# Reading a Binder Interface One Mutation at a Time

The target is a DNA-binding protein from Flavobacteriaceae, possibly one domain of a longer chain.

Target sequence: MNSIKNLERLQLLHFLIKMEQTGSPMELADKLRVGERTAYLLLEQLKDYKAKIAYDRSRKTYFYKNDFELEVSISVAVSNGGQITHLFDGSYFVKG

Starting binder sequence: DNRLYIEYSDGDDSVALEIELRTPPDMPRKALLKMKINILKAAIEILENVLEELEQQEEDHRRIMRLIRRIIRVLERIIERLEEELAQ

Backbone model:
Amino acid sequence: MNSIKNLERLQLLHFLIKMEQTGSPMELADKLRVGERTAYLLLEQLKDYKAKIAYDRSRKTYFYKNDFELEVSISVAVSNGGQITHLFDGSYFVKG
Amino acid sequence: DNRLYIEYSDGDDSVALEIELRTPPDMPRKALLKMKINILKAAIEILENVLEELEQQEEDHRRIMRLIRRIIRVLERIIERLEEELAQ
Repeated sequence: MNSIKNLERLQLLHFLIKMEQTGSPMELADKLRVGERTAYLLLEQLKDYKAKIAYDRSRKTYFYKNDFELEVSISVAVSNGGQITHLFDGSYFVKG
Repeated sequence: DNRLYIEYSDGDDSVALEIELRTPPDMPRKALLKMKINILKAAIEILENVLEELEQQEEDHRRIMRLIRRIIRVLERIIERLEEELAQ
């Protein structure tokens, strides 16, 4: 299990839906580098978060029916004798 | 919106974790709990990767690593509480 990879996959999925460039379910799975079952599970995760997602058969893309805003940031910082180093900064599902 | 900030210090060294989450206001409670658990698990994995990197350097990072492990234990307790809430 890799929770970081799941979050990164949800981020990419969100971006593709927002840009309306997912492709068919098979093409989407390919873009996410997962199997089709995992692609459907990722779509269900977004729907569990109340994203309103529909599929346009003529354009072959998923799209949001309503604005979906979700932001997650994670940062880890270390201070050594007053000097601050950010060991990790990640932002996911950025608004816009 | 929800913010988690954890900081521990030992002498002149400190480690801080910050997680910020903004969600739609109508997110169902169980969906929010599941999202928080997933995010906290990702944070633990990030901290574990940092620990592994520090171990490979073989310099004396024991103080910082101890603080990181302390943060991990706090996150694990929070996850446990959220999982209990989810089961209700």

Every structure here is a computed model, and every effect on binding is a computed estimate of the interface, not a laboratory measurement.

## Trial 1: Asp13→Tyr with Glu45→Gln

The parent sequence is the starting binder. Its Asp13, on strand 2, hydrogen-bonds to target Asn80. Its Glu45, on helix 1, lies against target Asn2, Ser3 and Ile4, and its side chain hydrogen-bonds to Ser3 and to the backbone of Ser3 and Ile4. Estimate whether this double mutant improves, impairs or maintains predicted binding.

Result: Likely maintains; the prediction is about level, and the parent sequence stays. Tyr13 trades the hydrogen bond for surface contact with Asn80. Gln45 keeps a hydrogen bond to the backbone of Ser3 and still touches Asn2 and Ile4. Gln is polar and close to Glu in size, which may be why much of this contact survives without the charge.

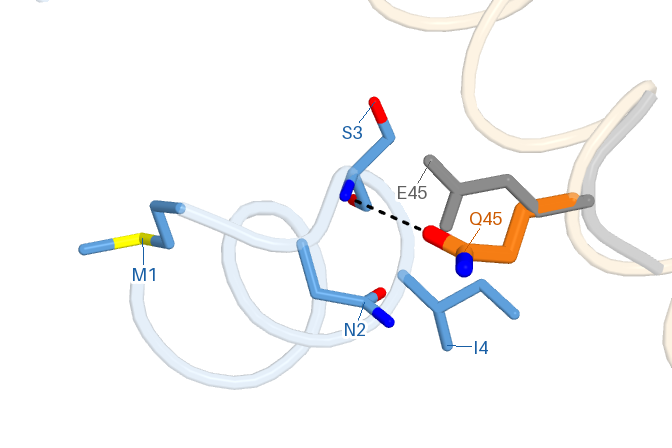
Close-up of Glu45→Gln, with the old side chain in gray, the new one in orange and target residues Met1, Asn2, Ser3 and Ile4 in blue. Throughout, dashed lines are the polar contacts of just the one model drawn; a bond that most other predictions lack is treated as absent in the text.

## Trial 2: Glu20→Lys

Glu20 sits on strand 2 of the binder, where its backbone hydrogen-bonds to the backbone of target Ser73. Its side chain has no listed contact. Describe the change in predicted affinity when this negative side chain becomes a positive one.

Result: Predicted affinity holds steady, so the parent sequence is unchanged. Lys20 makes the same backbone hydrogen bond to Ser73. The likely reason is that the mutation alters only the side chain, while the contact here belongs to the backbone.

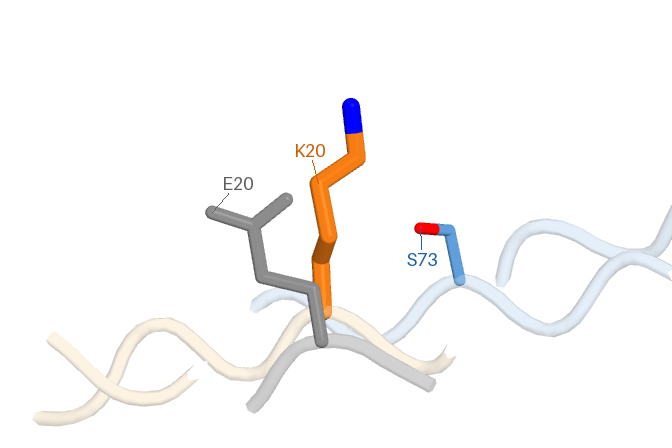
Close-up of Glu20→Lys beside target Ser73.

## Trial 3: Glu18→Ala with Ala42→Trp

Glu18, on strand 2, pairs through its backbone with target Ser75. Ala42, on helix 1, is a small residue resting against target Ser3 and Ile4. Does combining these mutations impair the predicted binding of this binder to the target?

Result: Yes, predicted binding is plainly impaired, and the parent sequence is kept. Ala18 retains the backbone hydrogen bond. Trp42 reaches Asn2, Leu7, Leu10 and Phe93 of the target but gives up Ser3 and Ile4. Elsewhere, binder residues Val15, Thr23 and Pro24 lose contacts with Val78, Leu70 and Phe68. One inference is that Trp is too bulky for a place that held Ala, though the pair was never separated.

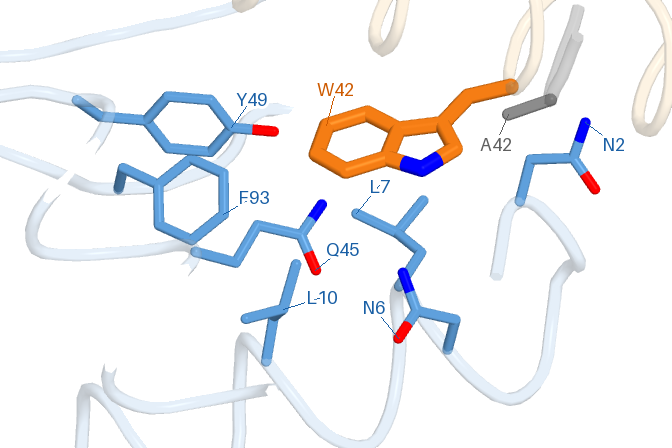
Close-up of Ala42→Trp with target residues Asn2, Asn6, Leu7, Leu10, Gln45, Tyr49 and Phe93.

## Trial 4: Met35→Leu with Ile64→Tyr

Met35, on helix 1, touches target Tyr49 and Leu70. Ile64, on helix 2, touches target Val78. Tell me whether this double mutant changes how well the binder is predicted to bind.

Result: It seems to: predicted binding improves. This double mutant becomes the new parent sequence, so Leu35 and Tyr64 are carried forward. Leu35 meets the same two target residues as Met35 did, and Tyr64 still meets Val78. The contacts therefore don't explain the gain, and nothing here divides the credit between the two mutations.

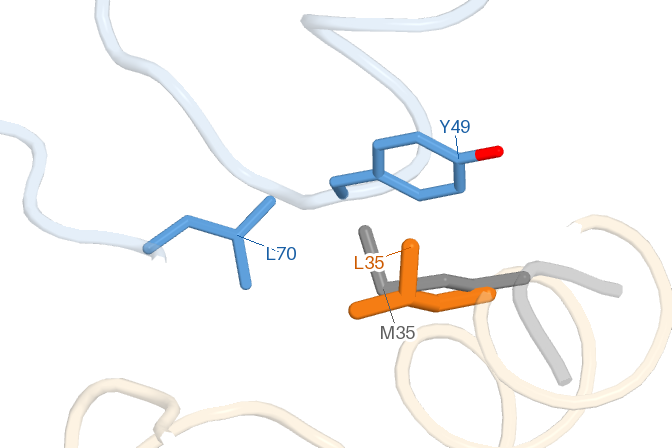
Close-up of Met35→Leu with target residues Tyr49 and Leu70.

## Trial 5: Glu20→Arg with Leu35→Lys

In the new parent sequence, Glu20 still pairs through its backbone with target Ser73, and Leu35 lies against Tyr49 and Leu70. Does changing both to positively charged residues leave predicted binding intact?

Result: No, it impairs predicted binding, and by a large margin. The parent sequence stays. Arg20 keeps the backbone hydrogen bond. Lys35 forms a salt bridge with target Asp48 and still touches Tyr49, but contact with Leu70 is gone. Arg22 of the binder also loses its salt bridge with target Glu71. A charged side chain is probably a poor replacement for a greasy one beside Leu70, and the new salt bridge doesn't appear to compensate. Lys at position 20 was neutral earlier, which points suspicion at position 35 without proving it.

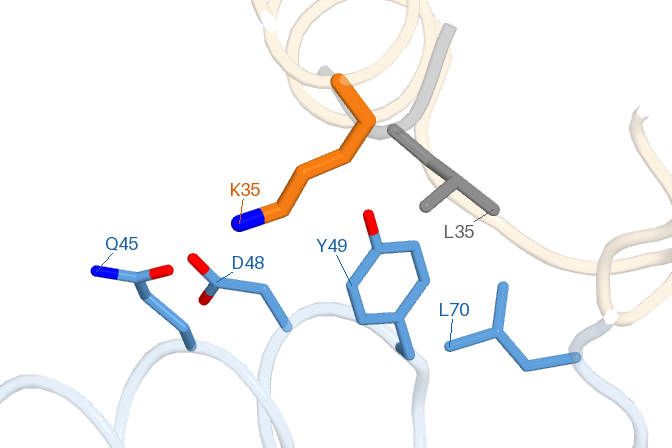
Close-up of Leu35→Lys with target residues Gln45, Asp48, Tyr49 and Leu70.

## Trial 6: Pro28→Asp

Pro28 lies in the loop before helix 1 and touches target Lys50. Estimate whether placing a negative charge here improves, impairs or maintains predicted binding.

Result: Likely maintains, with no change of parent sequence. Asp28 stays in contact with Lys50 and adds a salt bridge to it, as opposite charges allow. The model gives this no clear benefit; perhaps one extra charge pair adds little at this spot.

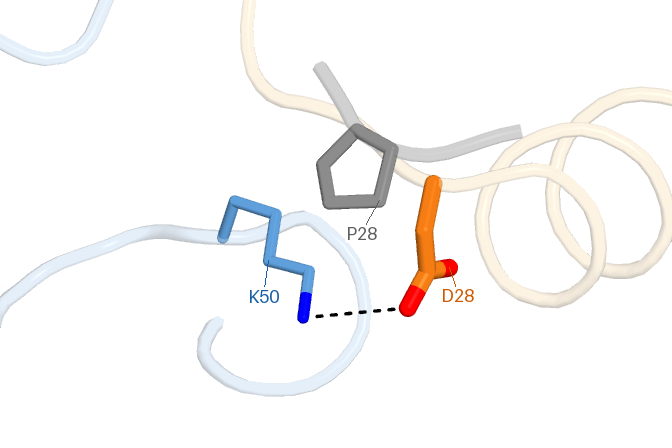
Close-up of Pro28→Asp beside target Lys50.

## Trial 7: Ser14→His with Ile19→Val

Both residues are on strand 2. Ser14 pairs through its backbone with target Ser79, while the side chain of Ile19 rests on target Ile74. Describe the change in predicted affinity for this double mutant.

Result: Predicted affinity holds steady, and the parent sequence remains. His14 keeps the backbone pairing, and Val19 still covers Ile74. Binder Ile39 gains contact with target Leu7, while Asp12 loses its backbone hydrogen bond with Gly81. Val is a slightly smaller greasy residue than Ile, which plausibly explains why the contact with Ile74 persists.

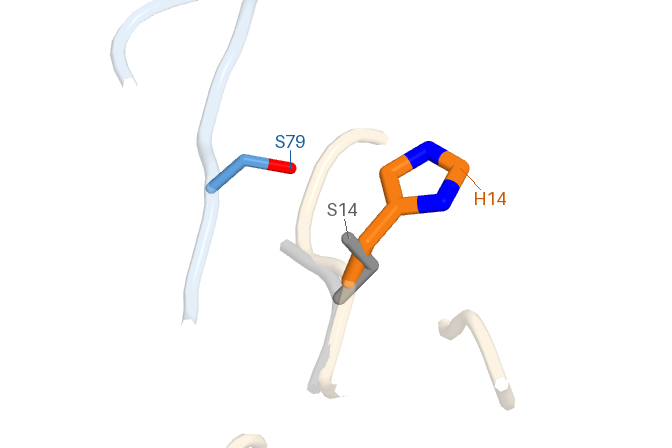
Close-up of Ser14→His beside target Ser79.

## Trial 8: Pro28→Ile with Ala31→Val

Pro28, in the loop, touches target Lys50. Ala31, on helix 1, touches target Tyr49. Does making both side chains larger and greasy impair predicted binding?

Result: No; predicted binding is left about as it was, and the parent sequence stays. Ile28 has only slight contact with Lys50, whereas Val31 touches both Asp48 and Tyr49. Around them, Pro24 gains Lys50 and Asn38 gains a hydrogen bond to Ser3, but Leu35 loses Leu70 and Glu45 loses its hydrogen bond to the Ser3 side chain. These gains and losses may roughly cancel.

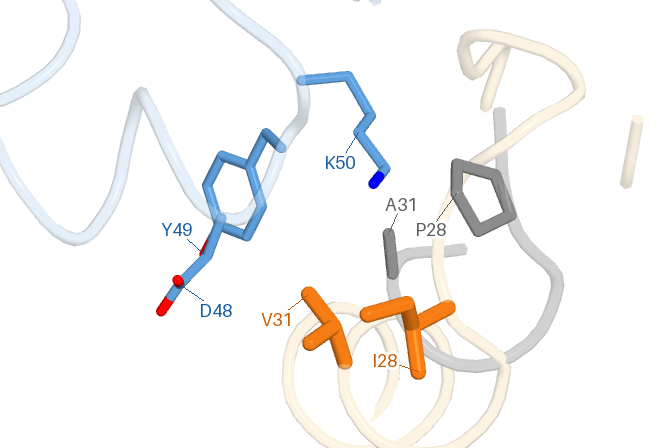
Close-up of Ala31→Val and Pro28→Ile with target residues Asp48, Tyr49 and Lys50.

## Trial 9: Val15→Asp with Glu18→Asn

Val15, on strand 2, sets a greasy side chain against target Val78. Glu18, on the same strand, pairs through its backbone with Ser75. Tell me whether this double mutant affects predicted binding.

Result: It seems to: predicted binding weakens greatly. The parent sequence is retained. Asn18 keeps its backbone hydrogen bond, but Asp15 has only marginal contact with Ala77 and Val78. A negative charge is a likely mismatch for these greasy neighbors, although the two mutations were not tested apart.

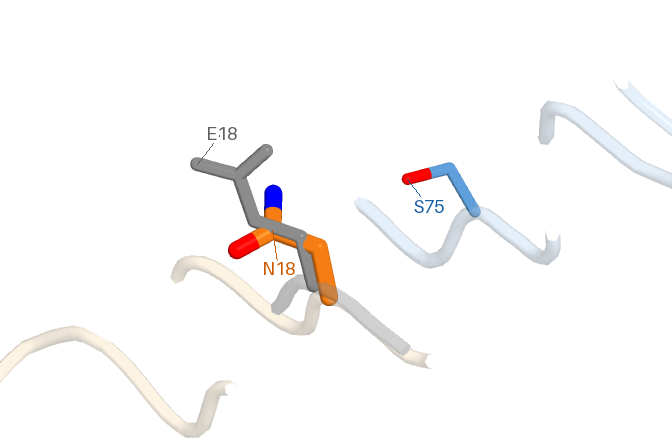
Close-up of Glu18→Asn beside target Ser75.

## Trial 10: Ala16→Tyr with Ile46→Met

Ala16, on strand 2, pairs through its backbone with target Ala77. Ile46, on helix 1, nestles among target Ile4, Ile74 and Phe88. Does this pair of larger side chains leave predicted binding intact?

Result: No, it impairs predicted binding, and the parent sequence stands. Yet Tyr16 keeps the backbone pairing and adds contact with Ala77 and Ser79, while Met46 keeps all three neighbors and adds Tyr92. Binder Ile39 also gains Ile74. The contacts don't explain the loss; they show only that more contact need not mean better predicted binding.

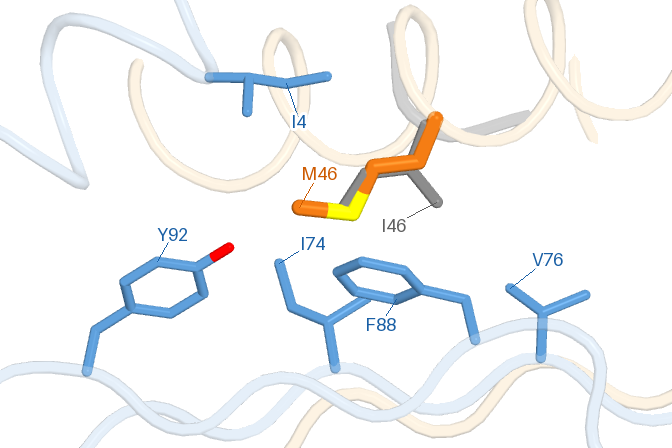
Close-up of Ile46→Met with target residues Ile4, Ile74, Val76, Phe88 and Tyr92.

## Trial 11: Lys34→Glu with Glu45→Ala

Lys34, on helix 1, grazes target Asp48 and Tyr49. Glu45, farther along the helix, contacts Asn2, Ser3 and Ile4 and hydrogen-bonds to Ser3 and to the backbone of Ser3 and Ile4. Estimate whether this double mutant improves, impairs or maintains predicted binding.

Result: Likely impairs, so the parent sequence is kept. Glu34 brings a negative charge near Asp48, which is also negative. Ala45 touches only Ile4, having no polar group to replace the lost hydrogen bonds. Arg22 also loses its salt bridge and side-chain contact with Glu71. Either mutation could plausibly contribute.

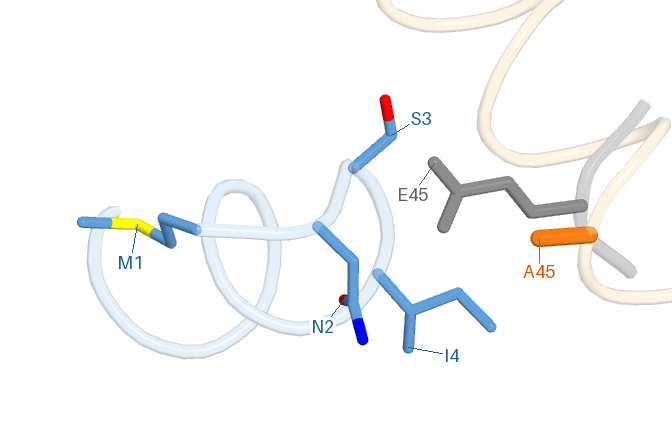
Close-up of Glu45→Ala with target residues Met1, Asn2, Ser3 and Ile4.

## Trial 12: Ala31→Pro

Ala31 sits on helix 1 against target Tyr49. Describe the change in predicted affinity when it becomes Pro.

Result: Predicted affinity falls, and the parent sequence stays. Pro31 has only faint contact with Asp48 and Tyr49. Pro restricts the backbone and lacks the backbone hydrogen that helices commonly use, so it may disturb the helix here.

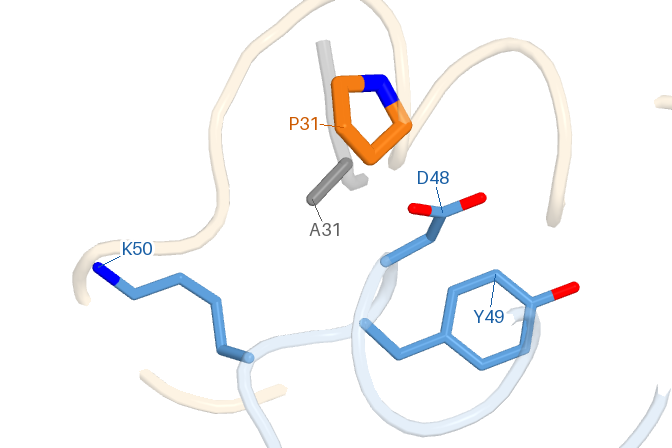
Close-up of Ala31→Pro with target residues Asp48, Tyr49 and Lys50.

## Trial 13: Glu45→Asp with Tyr64→Phe

Glu45 holds the same helix 1 contacts with Asn2, Ser3 and Ile4. Tyr64, on helix 2, touches Val78. Does this double mutant, which shortens one acid and removes a hydroxyl from the other residue, impair predicted binding?

Result: No; predicted binding is left about level, with the parent sequence unchanged. Asp45 hydrogen-bonds to the backbone of Met1, Asn2, Ser3 and Ile4. Phe64 keeps Val78 and adds Ser79, though Arg22 loses its salt bridge with Glu71. Retaining an acid at 45 and an aromatic ring at 64 may be enough to hold the prediction steady.

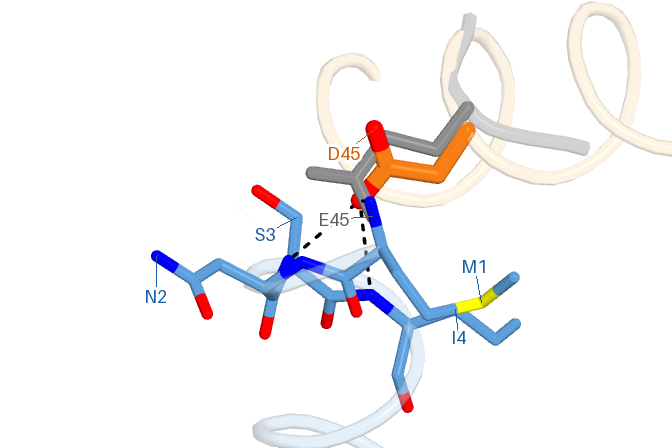
Close-up of Glu45→Asp with target residues Met1, Asn2, Ser3 and Ile4.

## Trial 14: Lys41→Asn with Ile46→Phe

Lys41, on helix 1, has slight contact with target Ser3. Ile46 fits against Ile4, Ile74 and Phe88. Tell me whether this double mutant affects predicted binding.

Result: It seems to: predicted binding weakens, and the parent sequence remains. Asn41 still has only slight contact with Ser3. Phe46 keeps Ile4 and Phe88 and gains Val76 but loses Ile74, which Ala43 now touches. Contacts from Val15, Thr23 and Val50 to Val78, Leu70 and Leu87 disappear. The larger ring may displace its surroundings, though Asn41 cannot be excluded as a contributor.

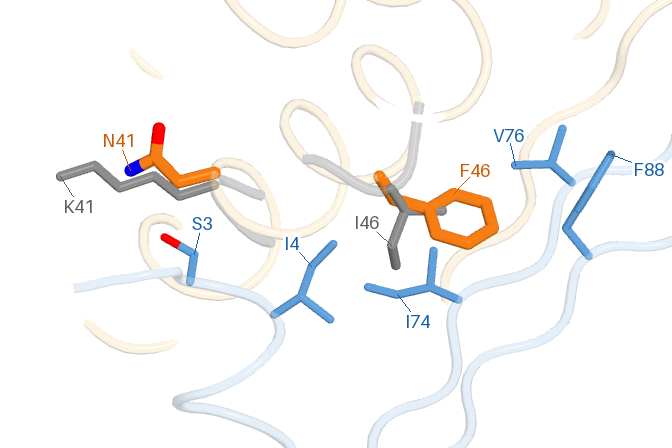
Close-up of Ile46→Phe and Lys41→Asn with target residues Ser3, Ile4, Ile74, Val76 and Phe88.

## Trial 15: Ile19→Val

Ile19, on strand 2, rests on target Ile74. Here the mutation stands alone. Does it leave predicted binding intact?

Result: Yes, essentially untouched, and the parent sequence stays. Val19 still covers Ile74, while Ile39 gains contact with Leu7 and Ile74. Both Ile and Val are greasy and branched, so either probably suits this neighbor.

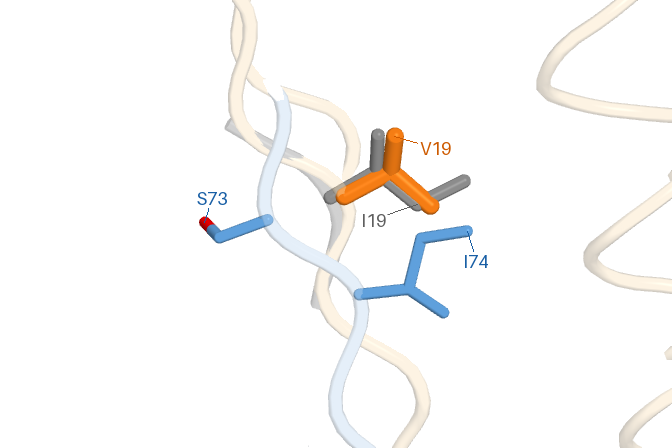
Close-up of Ile19→Val with target residues Ser73 and Ile74.

## Trial 16: Asn38→Phe

Asn38, on helix 1, hydrogen-bonds to target Asn6 and Tyr49. Estimate whether replacing it with a large aromatic residue improves, impairs or maintains predicted binding.

Result: Likely improves, and this mutant becomes the parent sequence. Phe38 gives up both hydrogen bonds but lies against Ser3, Asn6, Leu7 and Leu10. Arg22 loses its salt bridge with Glu71, and Thr23 loses Leu70. Greasy contact with the two leucines probably outweighs these losses.

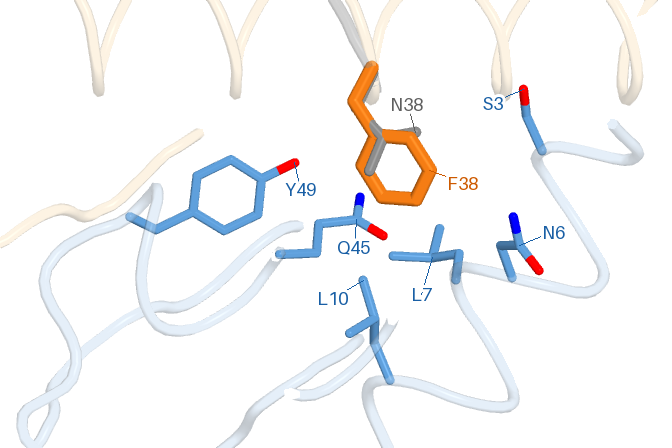
Close-up of Asn38→Phe with target residues Ser3, Asn6, Leu7, Leu10, Gln45 and Tyr49.

## The best design and what this target wants

The best design overall is the last parent sequence. It carries Met35→Leu, Asn38→Phe and Ile64→Tyr, and its predicted binding is far better than the start's.

Final binder sequence: DNRLYIEYSDGDDSVALEIELRTPPDMPRKALLKLKIFILKAAIEILENVLEELEQQEEDHRRYMRLIRRIIRVLERIIERLEEELAQ

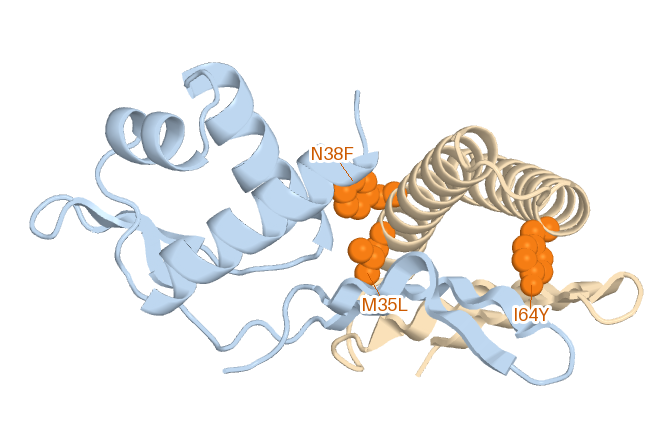
The whole final complex, with the target in pale blue, the binder in pale orange and the side chains that differ from the start as orange spheres.

The predictions favor a binder that joins two surfaces. Strand 2 runs along the target's strand, with the backbones of Ser14, Ala16, Glu18, Glu20 and Arg22 pairing with Ser79, Ala77, Ser75, Ser73 and Glu71. Helix 1 covers greasy patches nearby.

On the strand, position 20 tolerates Lys, and position 19 accepts Ile or Val. Position 15 appears to need a greasy residue: Asp there came with a large predicted loss, though alongside another mutation. Positions 16 and 18 remain unresolved, because their variants were tested only in pairs.

On the helix, the clearest lesson is Phe at 38, which improved the prediction on its own by facing Leu7 and Leu10. Leu suits position 35, and Lys there is best avoided, with the caution that both changes came in pairs. Ala is safe at 31 and Val looks tolerable, but Pro is disfavored. A small residue at 42 and Ile at 46 are the prudent choices, since the larger or reshaped alternatives appeared only in weakened pairs. Position 45 favors a side chain able to hydrogen-bond near Ser3: Gln and Asp held steady in their pairs, while Ala appeared in a weaker one.

At the edges, position 28 is forgiving, and position 64 accepts Tyr or Phe against Val78. Above all, avoid putting charge against greasy patches, and don't assume that added contacts will improve predicted binding.